The starting design is an antibody Fv that sits across the helices and a loop of a plasmid protein from Enterobacterales. Every structure and binding effect described here is computed, not measured.

The target sequence: MKKVENSLLIMVAILILSGCKEEVKSYAWYSEHQEETYQTYKKCKEKGEGGNNCNNAYRAAVNFSNELLYPKEVSDKFTALLK

The starting design: VH: QVQLQQSDAELVKPGASVKISCKASGYTFTSFLMHWAKQKPEQGLEWIGYISPYSGSTKYNEKFKGKATLTADKSSSTAYMQLNSLTSEDSAVYFCKRSDLGHWGQGTTLTVSS VL: DIQMTQSPASLSVSVGETVTITCRASENINDNLAWYQQKQGKSPQLLVYAADNLADGVPSRFSGSGSGTQYSLKINSLQSEDFGSYYCQHFNVFPLTFGGGTRLEIK

Predicted structure:
Amino acid sequence: MKKVENSLLIMVAILILSGCKEEVKSYAWYSEHQEETYQTYKKCKEKGEGGNNCNNAYRAAVNFSNELLYPKEVSDKFTALLK
Amino acid sequence: QVQLQQSDAELVKPGASVKISCKASGYTFTSFLMHWAKQKPEQGLEWIGYISPYSGSTKYNEKFKGKATLTADKSSSTAYMQLNSLTSEDSAVYFCKRSDLGHWGQGTTLTVSS
Amino acid sequence: DIQMTQSPASLSVSVGETVTITCRASENINDNLAWYQQKQGKSPQLLVYAADNLADGVPSRFSGSGSGTQYSLKINSLQSEDFGSYYCQHFNVFPLTFGGGTRLEIK
């Protein structure tokens, strides 16, 4: 009884987590969502993750760090993130 | 959807000034620099400068210092470029462009004619 | 100022051919280079950013390459909608200079 219930809860949790795993977003999407770009790349960096979603967030983060293209408040934040 | 809508074409006399507007919509105006460029038919594109709508800070190509003045109004999400002491060399199409390189205004044609 | 030498200035080619346009920077621009397409009477449109990244919605027949001072835009299997003018621009240091442009004509 308890083993079956615990296994069901674990399987439901796994399925929920698998079904809610990161959607891959484009570079263009990240270019319009600075805070999401910041948080996504921060997680990618902390976990050592790769893949298309992390690469797209990285590309956008690098672009946001460019003080020639973005306000200092934006570029400083992303420059610090990329170090 | 990101849109940059520029003011209408201008026909002016030498010595006058004009102010070209660029109204932004579909994004957070203060999160991007607004750049300006000049295009003459035979001479291609030149970068004029940028403004940060967040701080009001500007940077100019040395060729345009004294010629162009960039401003921005946060409340209307509109960037402006004033061109002073106009001569025939100022006749061109002028573009605003958002700093991410992919969003340009439609252009404003300036004709300086006596 | 960084000078951007773009070549050729004009090019006449047939549909289906492969085209390469080059930009040479007078000093290292660290991949801080964009390519634009401009059709007559229209605003420029971004094709490539950061030297080799295609902008969203740009067909895969376009590609950017290069590093340092030498950069290229390649168009494989040219289509009739690809004619127009092409510009590079660097954004490494101010001023953000453009290449002189390439007029691509079909036949």

Residues are numbered sequentially along each chain. Antibody residues are marked VH or VL, and unmarked ones belong to the target.

The target loop from Leu68 to Pro71 rests against VH Phe32, VH Leu33, VL Phe91 and VL Phe94, with VH His35 and VH Ser99 hydrogen bonding to its backbone. Glu32 forms a salt bridge with VH Arg98 and also lies near VH Asp100. Elsewhere VH reaches Gln34 and Glu73, while VL meets Tyr27, Ala28 and Arg59. Each variant is built on the best design so far, the incumbent, and compared with it.

What happens with tryptophan in place of VH Phe32, phenylalanine in place of VH Leu33 and phenylalanine in place of VL Tyr49? The old VH side chains cover Leu69, Tyr70 and Pro71 between them, while the VL tyrosine touches Tyr27 and hydrogen bonds to Arg59. The combination is predicted to be beneficial and becomes the incumbent.

VH Trp32 keeps Tyr70 and adds Glu32, Gln34 and Phe64, while VH Phe33 has the same partners as the leucine. VL Phe49 trades the Arg59 bond for contact with Ala28. Nearby, Glu32 loses its salt bridge and gains a hydrogen bond to VH His103. The tryptophan's wider reach is a plausible cause, but this variant cannot separate the edits.

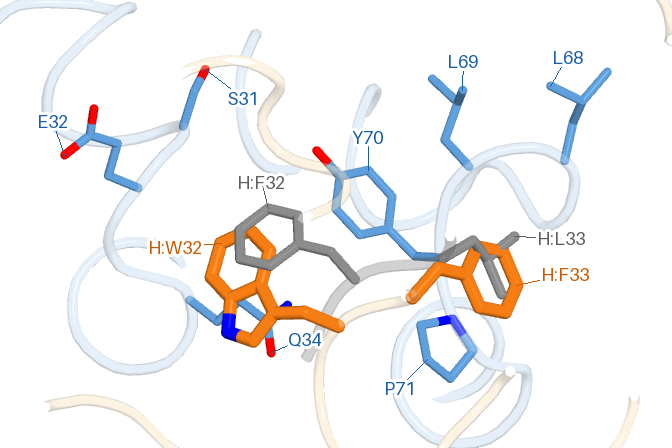
Phenylalanine in place of VH Leu33 and tryptophan in place of VH Phe32, with old side chains gray, new ones orange, and target residues including Glu32, Gln34, Leu69 and Tyr70 blue. The close-ups each come from a single predicted structure, whose polar contacts are dashed; the discussion ignores those that don't recur across predictions.

What about asparagine in place of VH Tyr54, glycine in place of VL Ala55 and tyrosine in place of VL Phe91? The originals respectively touch Glu73, graze Ala28 and lie against Leu69. The predicted effect is neutral, so the incumbent stays. The asparagine hydrogen bonds to Glu73 and the other two keep their partners, but VL Asp56 loses a bond to Ser26 and comes near the like charge of Glu32. Small gains and losses may cancel.

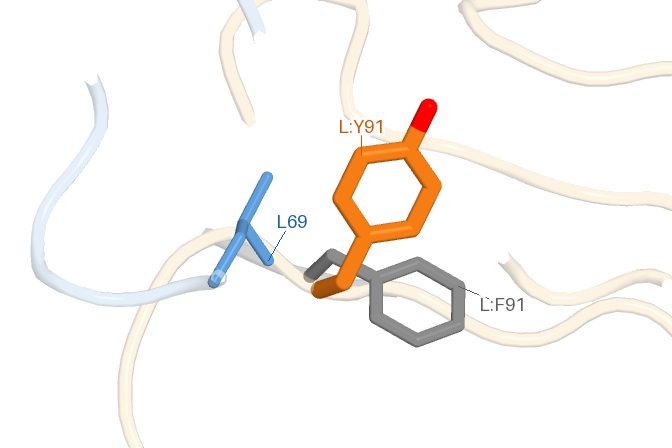
Tyrosine in place of VL Phe91, beside Leu69.

How does tryptophan fare in place of VL Phe94, which rests on Leu68? This edit is predicted to be deleterious and is dropped. The larger ring still touches only Leu68. It may fit less comfortably, though the contacts show no clear cause.

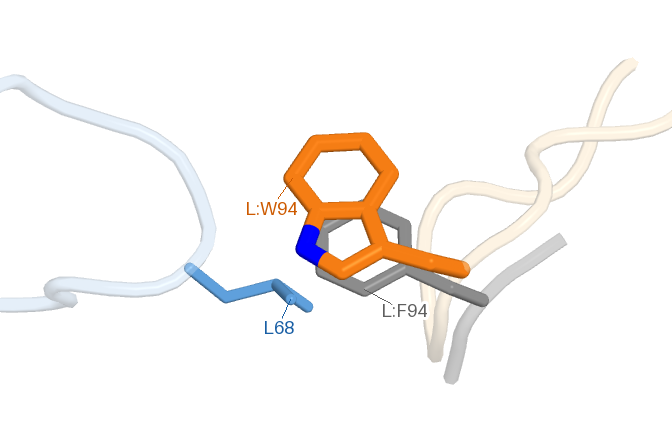
Tryptophan in place of VL Phe94, beside Leu68.

What does tyrosine do in place of VH Trp32, which spans Glu32, Gln34, Phe64 and Tyr70? It is predicted to be strongly deleterious, and tryptophan stays. The variant cannot be placed reliably on the target, so there are no new contacts to interpret. Perhaps a single ring cannot fill the space that the fused rings of tryptophan occupy.

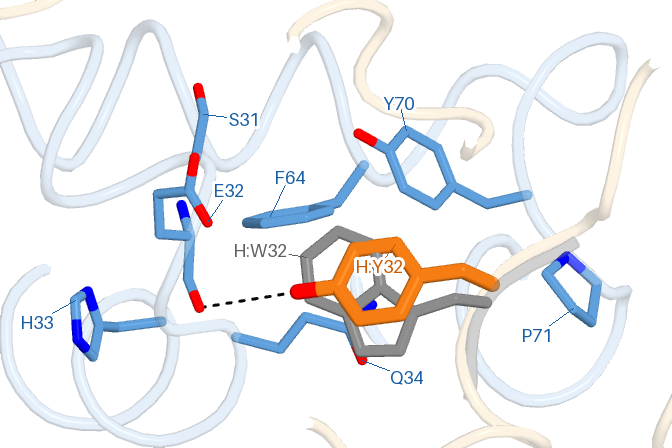
Tyrosine in place of VH Trp32, with target residues including Glu32, Gln34, Phe64 and Tyr70.

What follows from methionine in place of VH Leu101, a CDR-H3 residue with no consistent target contact? The edit is predicted to be strongly beneficial and is carried forward. Methionine makes no consistent contact either, so the contacts do not explain the gain. Its flexible, unbranched side chain might help the loop settle.

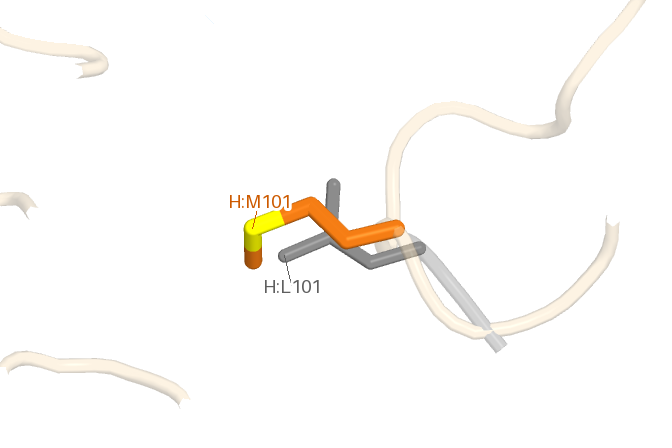
Methionine in place of VH Leu101, with no target residue close enough to be drawn.

And proline in place of its neighbor VH Asp100, whose negative charge lies close to that of Glu32? This is predicted to be beneficial, and proline joins the incumbent. It lies against Tyr70, while VH Met101 now reaches Ser31 and Glu32, and VL Phe49 also meets Ser31. Relief of charge repulsion probably helps, and the proline ring may both supply nonpolar surface and restrain the loop.

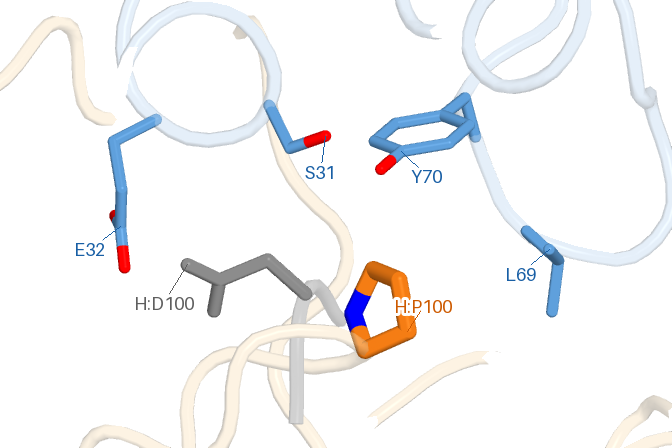
Proline in place of VH Asp100, with Ser31, Glu32, Leu69 and Tyr70.

What is the effect of phenylalanine in place of VH Tyr54, which leans on Glu73? The prediction is neutral, and tyrosine is retained. Phenylalanine makes the same contact, suggesting that the hydroxyl contributes little.

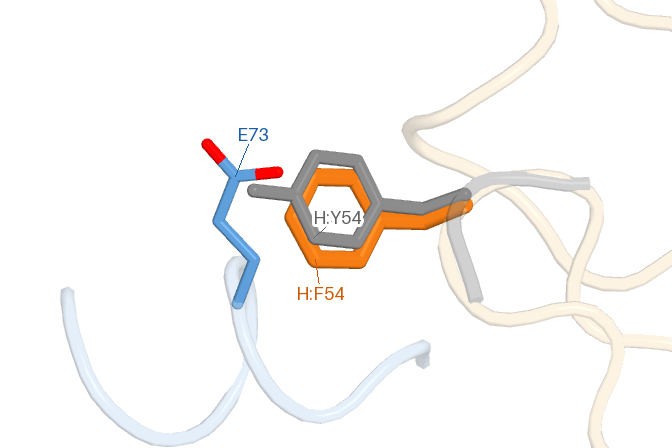
Phenylalanine in place of VH Tyr54, beside Glu73.

How does the design respond to phenylalanine in place of VH Trp32, restoring the starting residue where tryptophan touches Glu32, Gln34, Phe64 and Tyr70? The reversal is predicted to be strongly deleterious and is discarded. Phenylalanine keeps Gln34 and Tyr70 but misses Glu32 and Phe64, and VL Phe49 loses Ser31. This isolates one of the edits first made together, and suggests that tryptophan's breadth matters greatly in the incumbent.

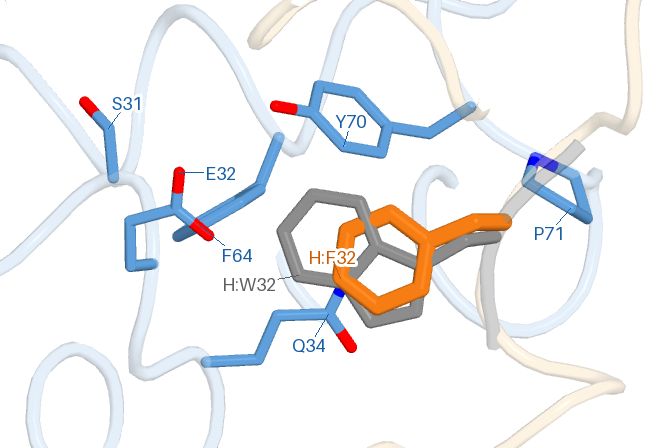
Phenylalanine in place of VH Trp32, with target residues including Glu32, Gln34, Phe64 and Tyr70.

What comes of combining tyrosine in place of VH Trp32, serine in place of VH Tyr54 and tyrosine in place of VL Phe91? The old residues touch the patch around Phe64 and Tyr70, then Glu73 and Leu69, respectively. Together the edits are predicted to be deleterious, and none is kept.

VH Tyr32 reaches only Gln34 and Tyr70, the serine hydrogen bonds to Glu73, and VL Tyr91 stays on Leu69. VH Ser99 and VH Pro100 pick up Leu69 as VH Met101 loses Ser31 and Glu32. Given the earlier single edits, losing tryptophan is the likeliest cause, although it is not isolated here.

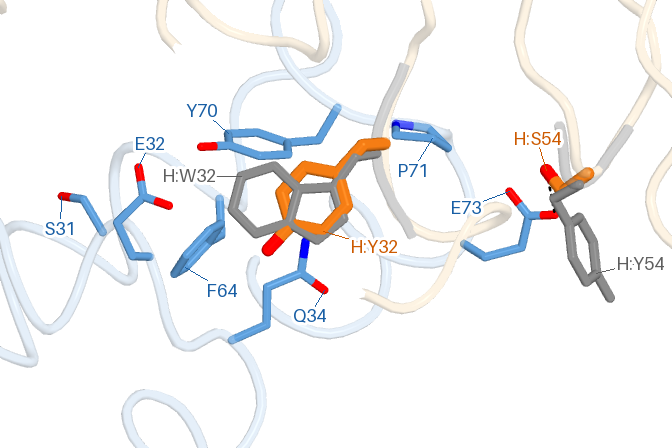
Tyrosine in place of VH Trp32 and serine in place of VH Tyr54, with target residues including Gln34, Phe64, Tyr70 and Glu73.

What about tyrosine in place of VH Arg98, which in the incumbent again forms a salt bridge with Glu32? The predicted effect is deleterious, so arginine stays. Tyrosine hydrogen bonds to Glu32 and VH Pro100 gains Leu69, but VH Met101 and VH His103 both lose hold of Glu32. An uncharged donor seems a poor substitute for a positive charge here, and the ring may also disturb its neighbors.

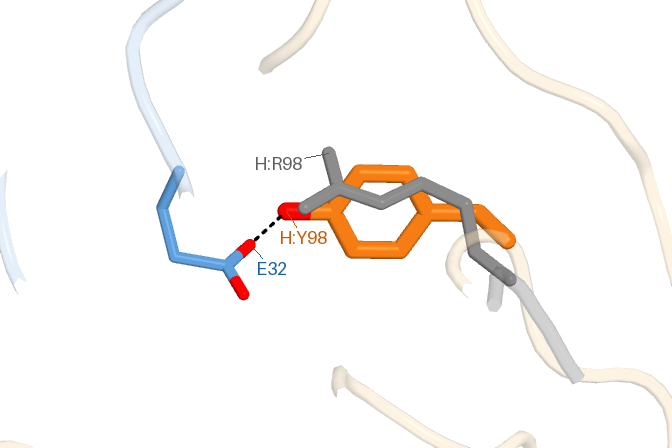
Tyrosine in place of VH Arg98, beside Glu32.

How does glutamine do in place of VH Tyr54, the ring next to Glu73? It is predicted to be neutral, leaving the incumbent unchanged. Glutamine also lies against Glu73, so this contact apparently needs no aromatic ring.

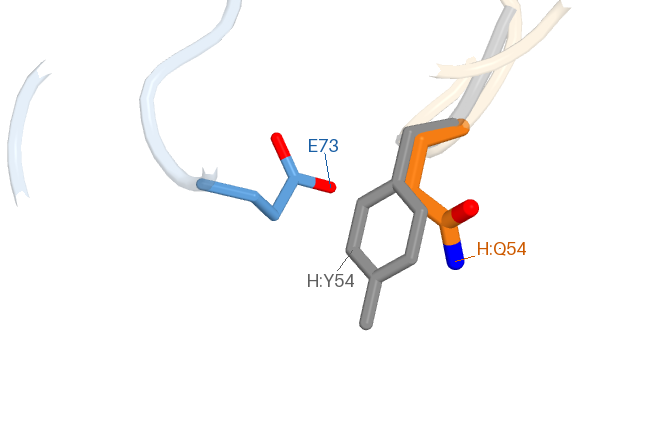
Glutamine in place of VH Tyr54, beside Glu73.

What happens with serine in place of VH Pro100, which sits against Tyr70? This variant is predicted to be deleterious and is set aside. Serine only brushes Glu32 and Tyr70. Since it is uncharged too, proline probably offers more than the removal of aspartate's charge, whether through packing, rigidity or both.

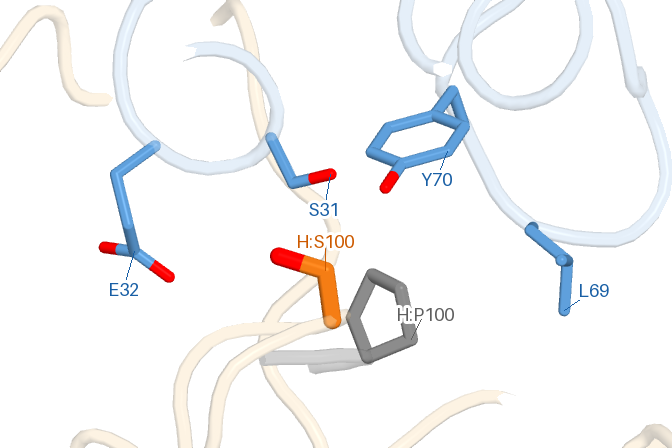
Serine in place of VH Pro100, with Ser31, Glu32, Leu69 and Tyr70.

What does asparagine do in place of VL Asp56, which hydrogen bonds to Ser26 and touches Ala28 and Trp29? The edit is predicted to be neutral and is not adopted. Asparagine keeps only Ala28. Either the lost contacts are worth little, or removing a negative charge in the vicinity of Glu32 makes up for them.

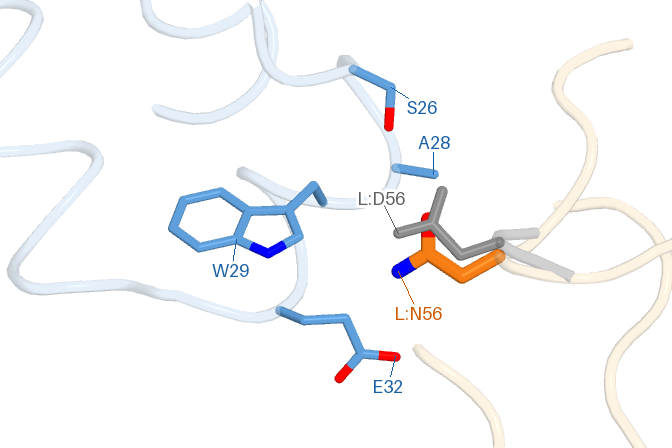
Asparagine in place of VL Asp56, with Ser26, Ala28, Trp29 and Glu32.

How about tryptophan in place of VH Tyr54, glutamine in place of VL Asn53 and tyrosine in place of VL Phe94? The old rings touch Glu73 and Leu68 respectively, while the asparagine meets Tyr27 and hydrogen bonds to Arg59. In prediction the set is neutral, and the incumbent stands. The contacts with Glu73, Tyr27 and Leu68 persist, the Arg59 bond disappears, and VL Tyr94 adds a hydrogen bond to the Leu68 backbone. These changes may offset each other, or each may be minor.

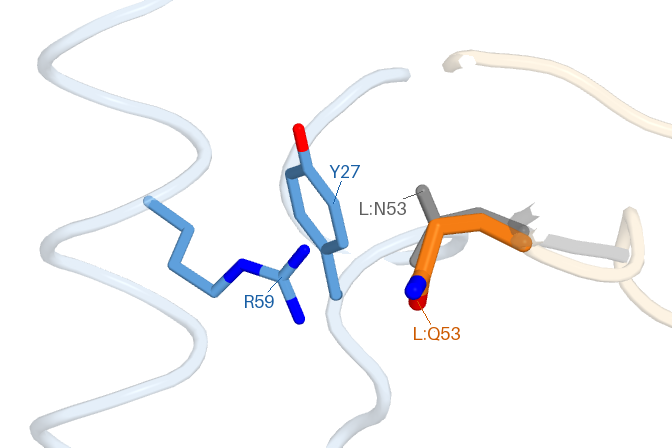
Glutamine in place of VL Asn53, with Tyr27 and Arg59.

What follows from tyrosine in place of VH His103, which both touches Glu32 and hydrogen bonds to it? The change is predicted to be deleterious, so histidine remains. Tyrosine still lies against Glu32 but makes no hydrogen bond, probably because its longer side chain puts the donor out of position.

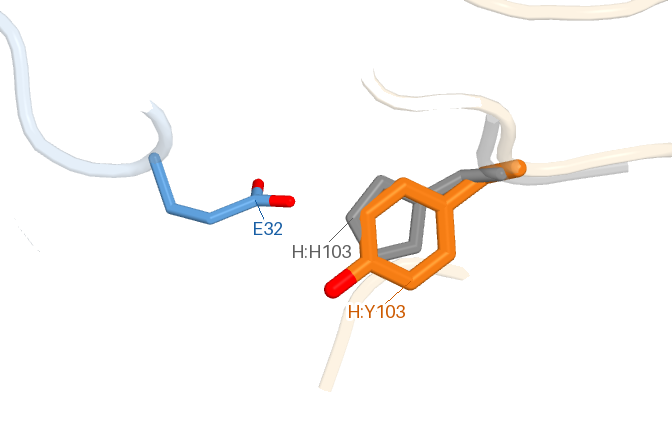
Tyrosine in place of VH His103, beside Glu32.

How does methionine fare in place of VL Val93, which only grazes Leu68? Its predicted effect is neutral, and valine stays. The longer side chain makes the same glancing contact, suggesting that extra length finds little to hold at this edge of the interface.

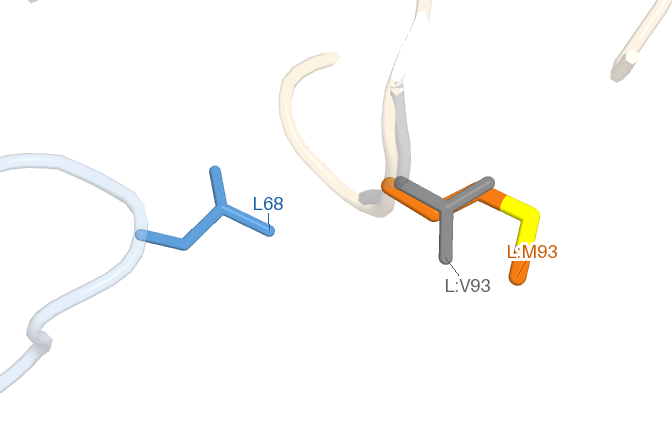
Methionine in place of VL Val93, beside Leu68.

What is the effect of alanine in place of VL Asn53, the partner of Tyr27 and Arg59? It is predicted to be neutral and is not carried forward. Alanine keeps Tyr27 and gives up the hydrogen bond to Arg59. As with glutamine here, that bond looks dispensable, perhaps because water serves the arginine about as well.

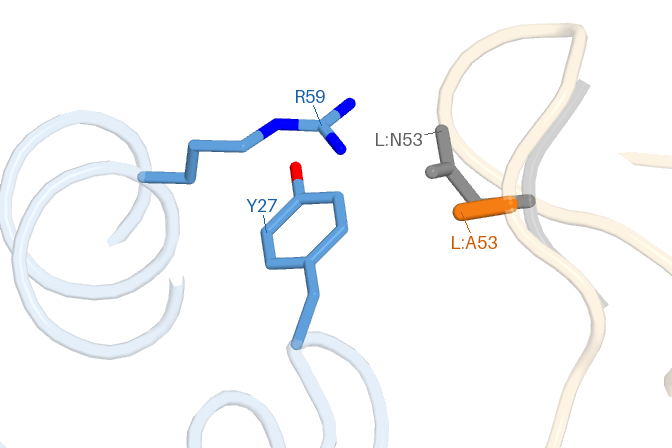
Alanine in place of VL Asn53, with Tyr27 and Arg59.

The best design overall carries VH Trp32, VH Phe33, VH Pro100, VH Met101 and VL Phe49. Relative to the start, these edits together are predicted to be strongly beneficial, and the interface is modelled with confidence.

Its sequence: VH: QVQLQQSDAELVKPGASVKISCKASGYTFTSWFMHWAKQKPEQGLEWIGYISPYSGSTKYNEKFKGKATLTADKSSSTAYMQLNSLTSEDSAVYFCKRSPMGHWGQGTTLTVSS VL: DIQMTQSPASLSVSVGETVTITCRASENINDNLAWYQQKQGKSPQLLVFAADNLADGVPSRFSGSGSGTQYSLKINSLQSEDFGSYYCQHFNVFPLTFGGGTRLEIK

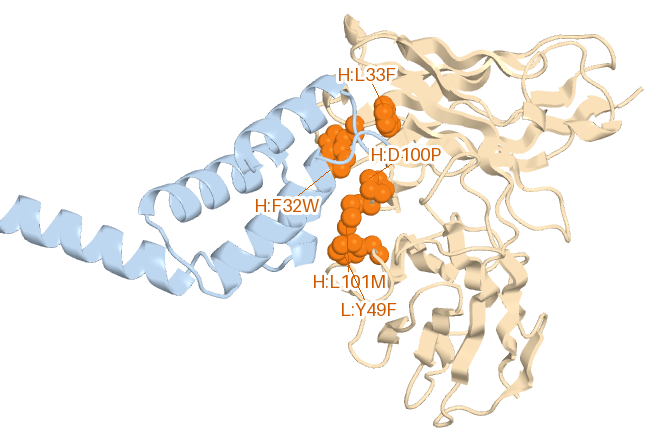
The whole final complex, with the target pale blue, the binder pale orange and the side chains that differ from the start as orange spheres.

Against this target, the predictions favor tryptophan at VH 32, broad enough to span Glu32, Gln34, Phe64 and Tyr70. Around Glu32 they favor a positive charge from VH Arg98 and a well-placed hydrogen bond from VH His103. Between those residues, they prefer proline at VH 100, against Tyr70, and methionine at VH 101, whose large predicted benefit appears before it makes any lasting contact.

Phenylalanines at VH 33, VL 91 and VL 94 cover the largely nonpolar loop from Leu68 to Pro71, and another at VL 49 covers Tyr27, Ala28 and Ser31, though only VL 94 is tested alone. There appears to be more freedom at VH 54, VL 53, VL 56 and VL 93, where the single edits tried leave predicted binding about the same.

The predictions argue against smaller rings at VH 32, aspartate or serine at VH 100, tyrosine at VH 98 or VH 103, and tryptophan at VL 94. They reward close packing around Tyr70 and complementary partners for Glu32 more than extra bulk or hydrogen bonds at the rim.